# Substitutions in a nanobody modelled against an EFTu-like domain

The target was translation elongation factor EFTu-like domain-containing protein.

Target sequence: MVEEKEDKKDQPKTEPKADKQPEGKAIGKISHYFGKLGVGIVELTGGLKVGDKIAILGATTDIEQTVESLELDHKSVEEAKSGDAIGLKVKDKTREGDTVYKL

Starting nanobody, numbered sequentially along the chain: QWQLVESGGGLVQAGGSLRLSCTASGFTVGKALMGWYRQTAGNEREWVAFIYGNVLIEYADSVKGRFTISRDNAKNTVYLQMNSLKPEDTAVYYCAAYESNDDDDEHWGQGTPVTVSS

Predicted starting complex, target first:
Amino acid sequence: MVEEKEDKKDQPKTEPKADKQPEGKAIGKISHYFGKLGVGIVELTGGLKVGDKIAILGATTDIEQTVESLELDHKSVEEAKSGDAIGLKVKDKTREGDTVYKL
Amino acid sequence: QWQLVESGGGLVQAGGSLRLSCTASGFTVGKALMGWYRQTAGNEREWVAFIYGNVLIEYADSVKGRFTISRDNAKNTVYLQMNSLKPEDTAVYYCAAYESNDDDDEHWGQGTPVTVSS
């Protein structure tokens, strides 16, 4: 066990998310979940395409799935970019604040 | 306090059209999941259409191509344009609004009856 960097800063605030770090890049957060539709609204900070593999992780959320559809501007789209708010079909319940990772 | 007021229901012949309105107070319709439901006697309310901001619109299969949901932020109002009406569309139509991600805070209007005669 090596403590290479020694600014003597503990990182108790960065507990392992669900006890592991995803392999992918964080590309957005769930801002709303509508269970009536099975849809999470994602505020994107990175690009996302239909067909991408993603993980959605949070305190009560641990989902891996392929993006089967994306909705933007009230229409199905094949891709979306940073700054977009999109509708994402999710296979299980998500919560506001969950992080979306592109794997 | 969130309030929803529906209007525009009535009696119409099959093949006809109606536009329902739902005017909200106490919140901004563009920031909530807004929806229309309908209910016939003895049955549970069934969803018809949803709209959220500029992001999504969804329709039940039974109304796709005939009904259109839309909103007017200046009037804080959501609409349901119902075309090509059938007798099976007869129901009380309800506007609904959802504020929370977990569906904890559902808000309903009082309903507006629609009768489609054959």

All structures and outcomes described here were computed, and none was tested experimentally.

(1) With the starting nanobody as the template, L33V and S100N had a negative predicted effect. In the template, L33 of CDR1 lay against target F34 and L37, while S100 of CDR3 only grazed target Y33. The shorter valine may have covered the hydrophobic pair less well, but the variant could not be placed reliably.

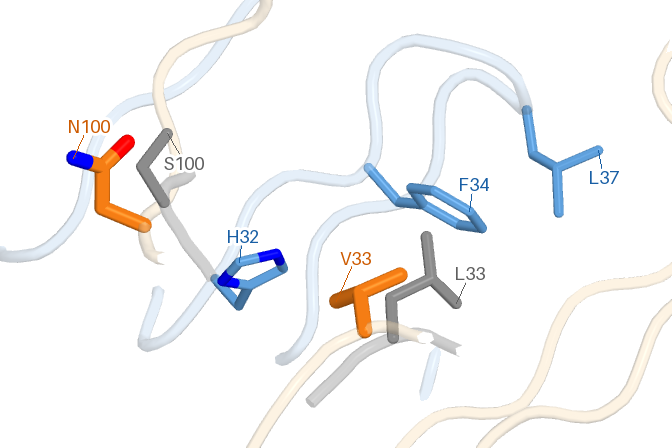
L33V and S100N near target H32, F34 and L37, with old side chains gray, new ones orange and target residues blue. Throughout, dashed lines are the polar contacts of just the one model drawn; the text counts only contacts that most of the models share.

(2) L33F together with F50L in CDR2 was predicted to be harmful. F33 still met target F34 but lost L37. F50 had rested on target K36 and L37, whereas the smaller leucine scarcely reached L37. Poorer burial of that target leucine was a plausible cause.

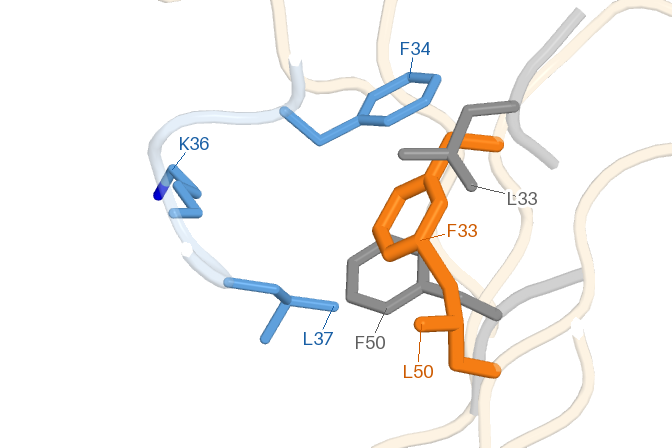
L33F and F50L beside target F34, K36 and L37.

(3) The combination of G53R, V55I, Y98E and D102N was predicted to be harmless but no improvement, so the template was retained. R53 and E98 formed salt bridges with target E43 and K36, respectively, and I55 extended to target I41; position 102 made no stable contact. Binder W47 gained contact with target L37, while D103 lost its hydrogen bond to the target G35 backbone.

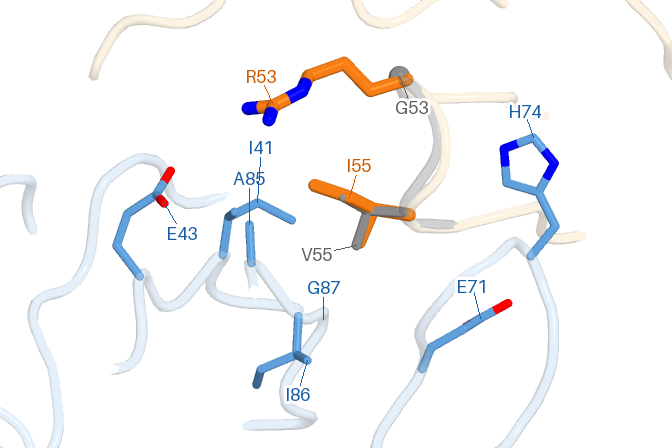
V55I and G53R with target I41, E43, H74, A85 and I86.

(4) For I57T, Y98E, S100A and D102N, the predicted effect was negative. T57 preserved the contacts with target E71 and H74, and A100 settled against target H32 and F34. However, E98 only brushed target K36, against which the tyrosine had packed. Giving up that packing without gaining a salt bridge may have been the cost.

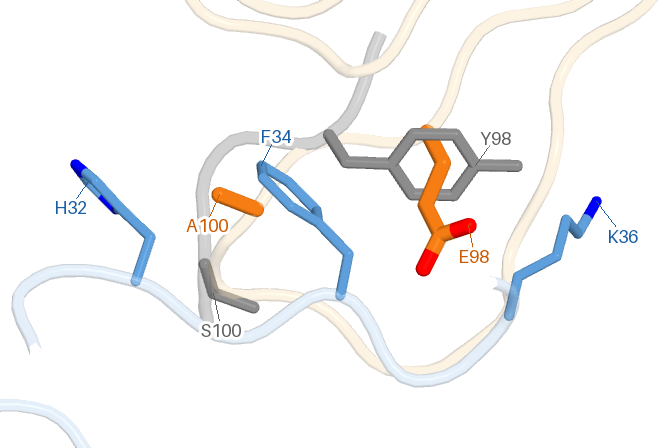
S100A and Y98E near target H32, F34 and K36.

(5) Pairing L33F with D103Y was predicted to be very harmful. The substitutions removed the leucine lying on target F34 and L37 and the aspartate bonded to the target G35 backbone. Two aromatic rings may have been hard to accommodate, although no dependable complex emerged to show this.

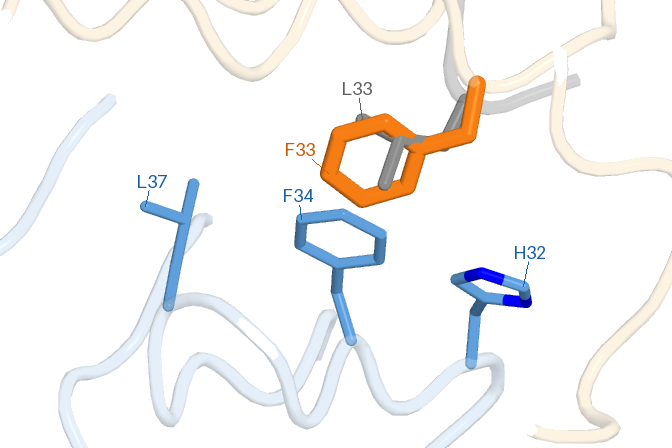
L33F beside target H32, F34 and L37.

(6) L56Q with D103Y had a strongly negative predicted effect. L56 of CDR2 had packed against target L37 and E71, a setting that may suit polar glutamine poorly. The binding mode became uncertain, as in the previous variant, so the shared D103Y could equally have been responsible.

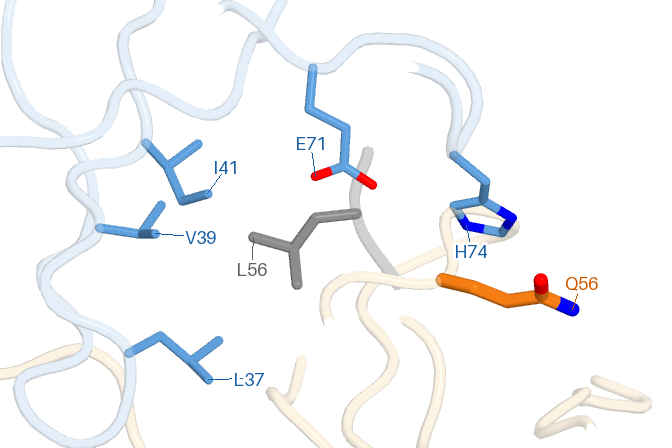
L56Q, laid onto the template's pose, near target L37, V39, I41 and E71.

(7) A variant carrying I51L, Y98W, N101I and D103V was predicted to be very harmful. In the template, I51 touched target H74 and Y98 touched target K36. N101 hydrogen-bonded to target Y33 and E96, and D103 to target G35. Aliphatic side chains cannot form such bonds, which may partly explain why no reliable arrangement was found.

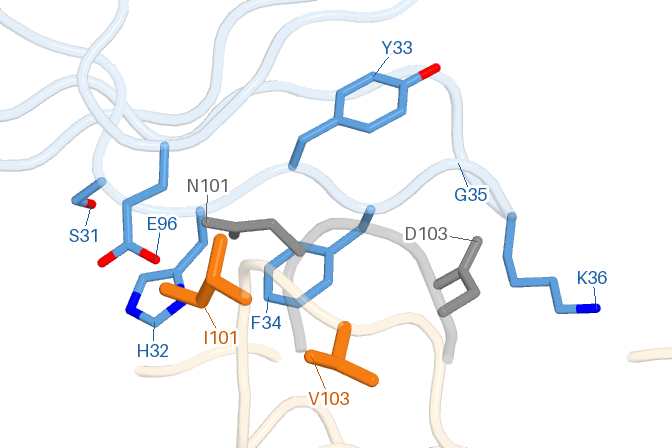
N101I and D103V, laid onto the template's pose, near target Y33, G35 and E96.

(8) Y52F, G53E, V55I and Y98E together had a positive predicted effect, and this variant became the template. F52 lost the tyrosine's hydrogen bond to target H32 but remained seated on H32, F34 and I41. I55 added target I41 to the valine's contacts with A85 and I86, and E98 formed a salt bridge with target K36. E53 kept the backbone bond to target H74, while D103 released target G35. Fuller hydrophobic packing and charge pairing probably contributed, although I55 and E98 had also appeared in variant 3 without a net gain.

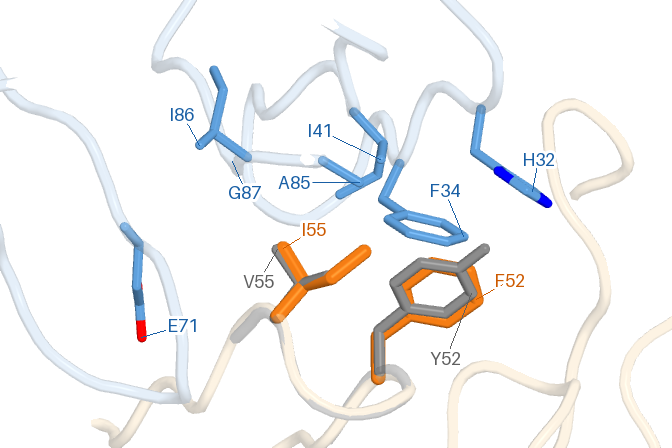
V55I and Y52F among target H32, F34, I41, A85 and I86.

(9) The predicted effect of I55T, I57S, E98Y and N101M was strongly negative. The smaller, polar T55 retained target I86 but lost I41 and A85. Y98 gave up the salt bridge to target K36, and M101 lost the hydrogen bonds to target Y33. S57 kept its predecessor's contacts, making the other positions likelier causes.

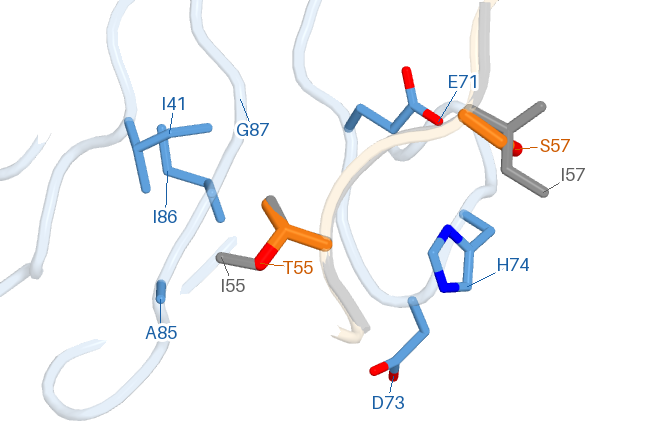
I55T and I57S with target I41, E71, H74, A85 and I86.

(10) E53F plus L56V was predicted to be very harmful. L56 had spanned target V39 and E71, but valine reached only E71. F53 kept the backbone bond to target H74 without finding a partner for its ring. In CDR3, S100 and N101 also lost hydrogen bonds to the target Y33 backbone, suggesting a wider disturbance.

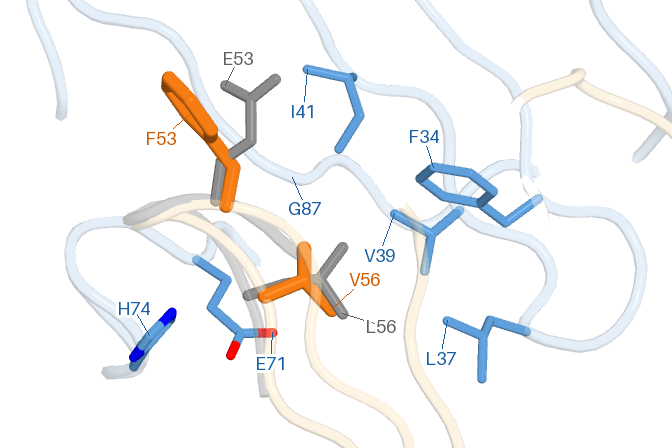
L56V and E53F near target V39, I41, E71 and H74.

(11) Combining L33I, F50V, I55T and L56K gave a strongly negative predicted effect. The replaced residues had covered much of the target's hydrophobic surface, including F34, L37, V39, I41 and I86. Smaller, polar or charged replacements presumably matched it poorly, but the complex was too uncertain to assign new contacts.

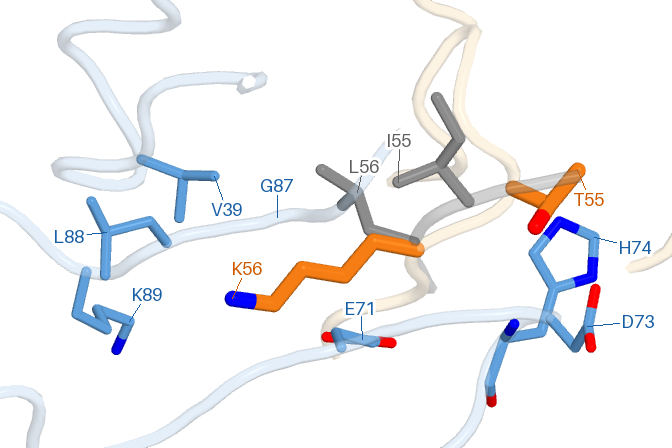
I55T and L56K, laid onto the template's pose, near target V39, E71, H74 and K89.

(12) E53R with I57A was predicted to be helpful, and both substitutions entered the template. R53 kept the backbone bond to target H74, and A57 still bonded to target E71 through its backbone and touched H74. Elsewhere, L56 gained packing against target I41, and E98 against target K36. The benefit may have been indirect, since contacts at the substituted positions did not explain it.

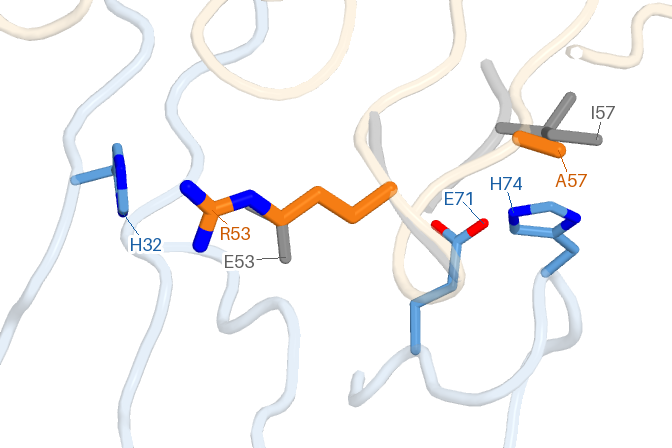
I57A and E53R beside target H32, E71 and H74.

(13) F52W and D103N had a negative predicted effect. Tryptophan met the same target residues as phenylalanine (H32, F34 and I41), and position 103 remained without a stable partner. L56 gained target F34, but L33 lost target L37, E98 its packing on target K36, and S100 its bond to target Y33. The larger ring may have displaced its neighbours.

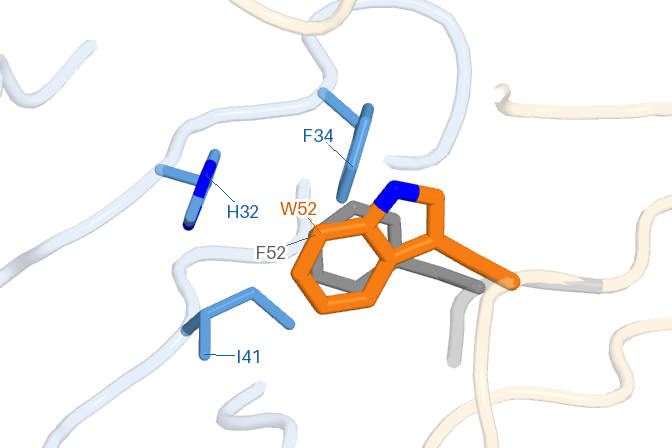
F52W beside target H32, F34 and I41.

(14) The set F50V, R53H, N54H and E98S was predicted to be very harmful. The histidines preserved the backbone bonds to target H74 and D73. V50 retained only target L37, and S98 made no lasting contact. Both positions had thus let go of target K36, a likely contributor to the decline.

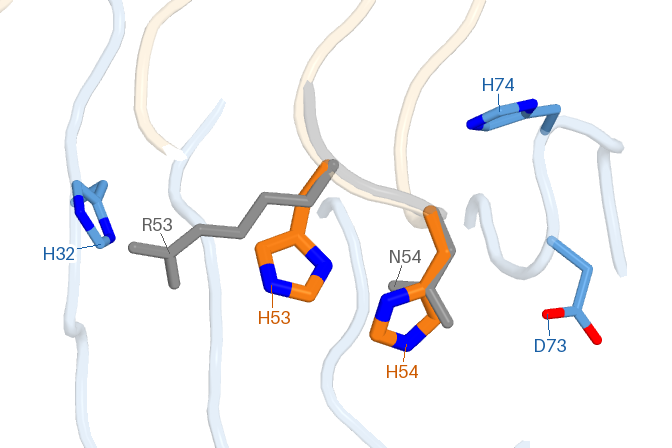
N54H and R53H near target H32, D73 and H74.

(15) For R53L with S100I, the predicted effect was strongly negative. L53 maintained the backbone bond to target H74. I100 still touched target H32 and F34 but lacked the serine's bond to the Y33 backbone. The nanobody shifted, and N101 lost its backbone pairing with target Y33, suggesting that isoleucine was too bulky here.

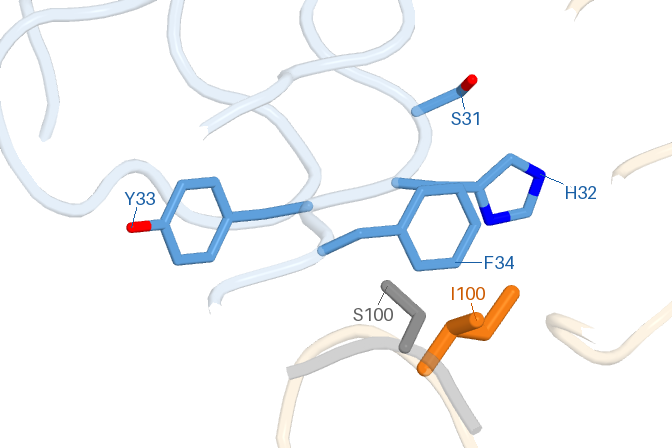
S100I beside target S31, H32, Y33 and F34.

(16) L33R combined with F50W was predicted to be very harmful. L33 and F50 had jointly covered target F34, K36 and L37, and the variant found no well-defined position. A positive charge near that lysine, or crowding by tryptophan, could have been responsible.

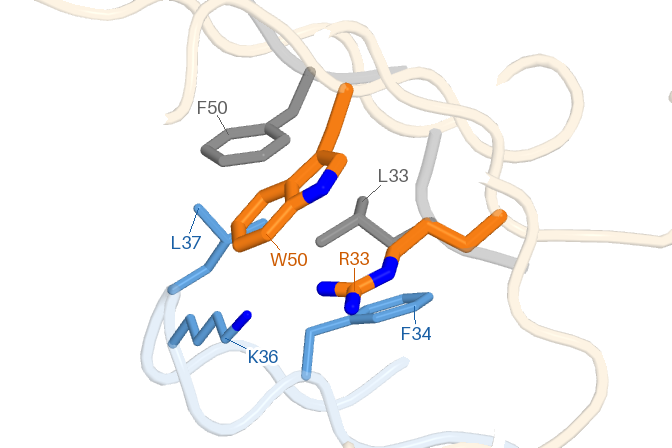
L33R and F50W near target F34, K36 and L37.

(17) K31D, N54D, S100A and D104N had a positive predicted effect and were carried forward. D31, like the lysine, made no stable contact, and D54 kept the backbone pairing with target D73. A100 stayed against target H32 and F34. Positions 100 and 101 lost bonds to the target Y33 backbone, but the previously unengaged position 104 gained one, and the D102 backbone bonded to target K93. This rearrangement of CDR3 may have supplied the gain, although no substitution was tested alone.

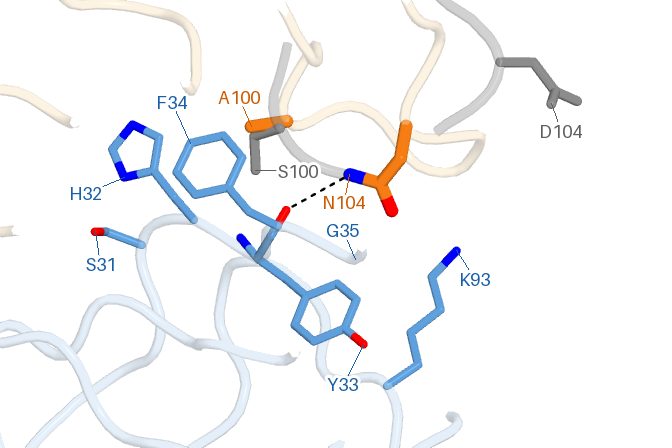
S100A and D104N with target H32, Y33, F34 and K93.

Variant 17 was the best design overall and was predicted to be far better than the starting nanobody. It carried K31D, Y52F, G53R, N54D, V55I, I57A, Y98E, S100A and D104N, and its interface was modelled with confidence.

Final sequence: QWQLVESGGGLVQAGGSLRLSCTASGFTVGDALMGWYRQTAGNEREWVAFIFRDILAEYADSVKGRFTISRDNAKNTVYLQMNSLKPEDTAVYYCAAEEANDDNDEHWGQGTPVTVSS

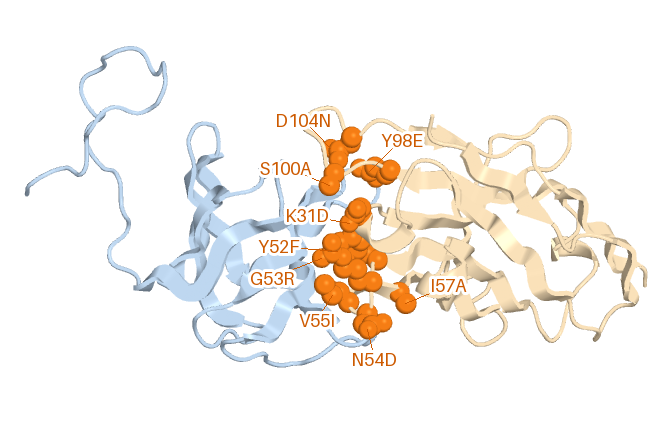
The final complex, with the target pale blue, the nanobody pale orange and side chains differing from the start as orange spheres.

Because substitutions always came in groups, preferences at single positions remained inferences. The predictions favored a CDR2 whose backbone hydrogen-bonded to target E71, D73 and H74, with hydrophobic side chains covering the adjoining surface: F52 on target H32, F34 and I41; I55 on target I41, A85 and I86; and L56 on target V39 and I41. Binder L33 and F50 extended this cover over target F34, K36 and L37. Alanine sufficed at position 57, and charged residues at 53 fared better than phenylalanine, leucine or histidine.

In CDR3, the favored design placed acidic residues against basic ones, with E98 and E106 at target K36 and D102 at target R95. It had a small residue at 100 and a polar partner, N104, for the target Y33 backbone. The predictions disfavored variants that replaced binder L33 or F50, put tryptophan at 52 or a larger side chain at 100, or made positions 55 and 56 shorter or more polar.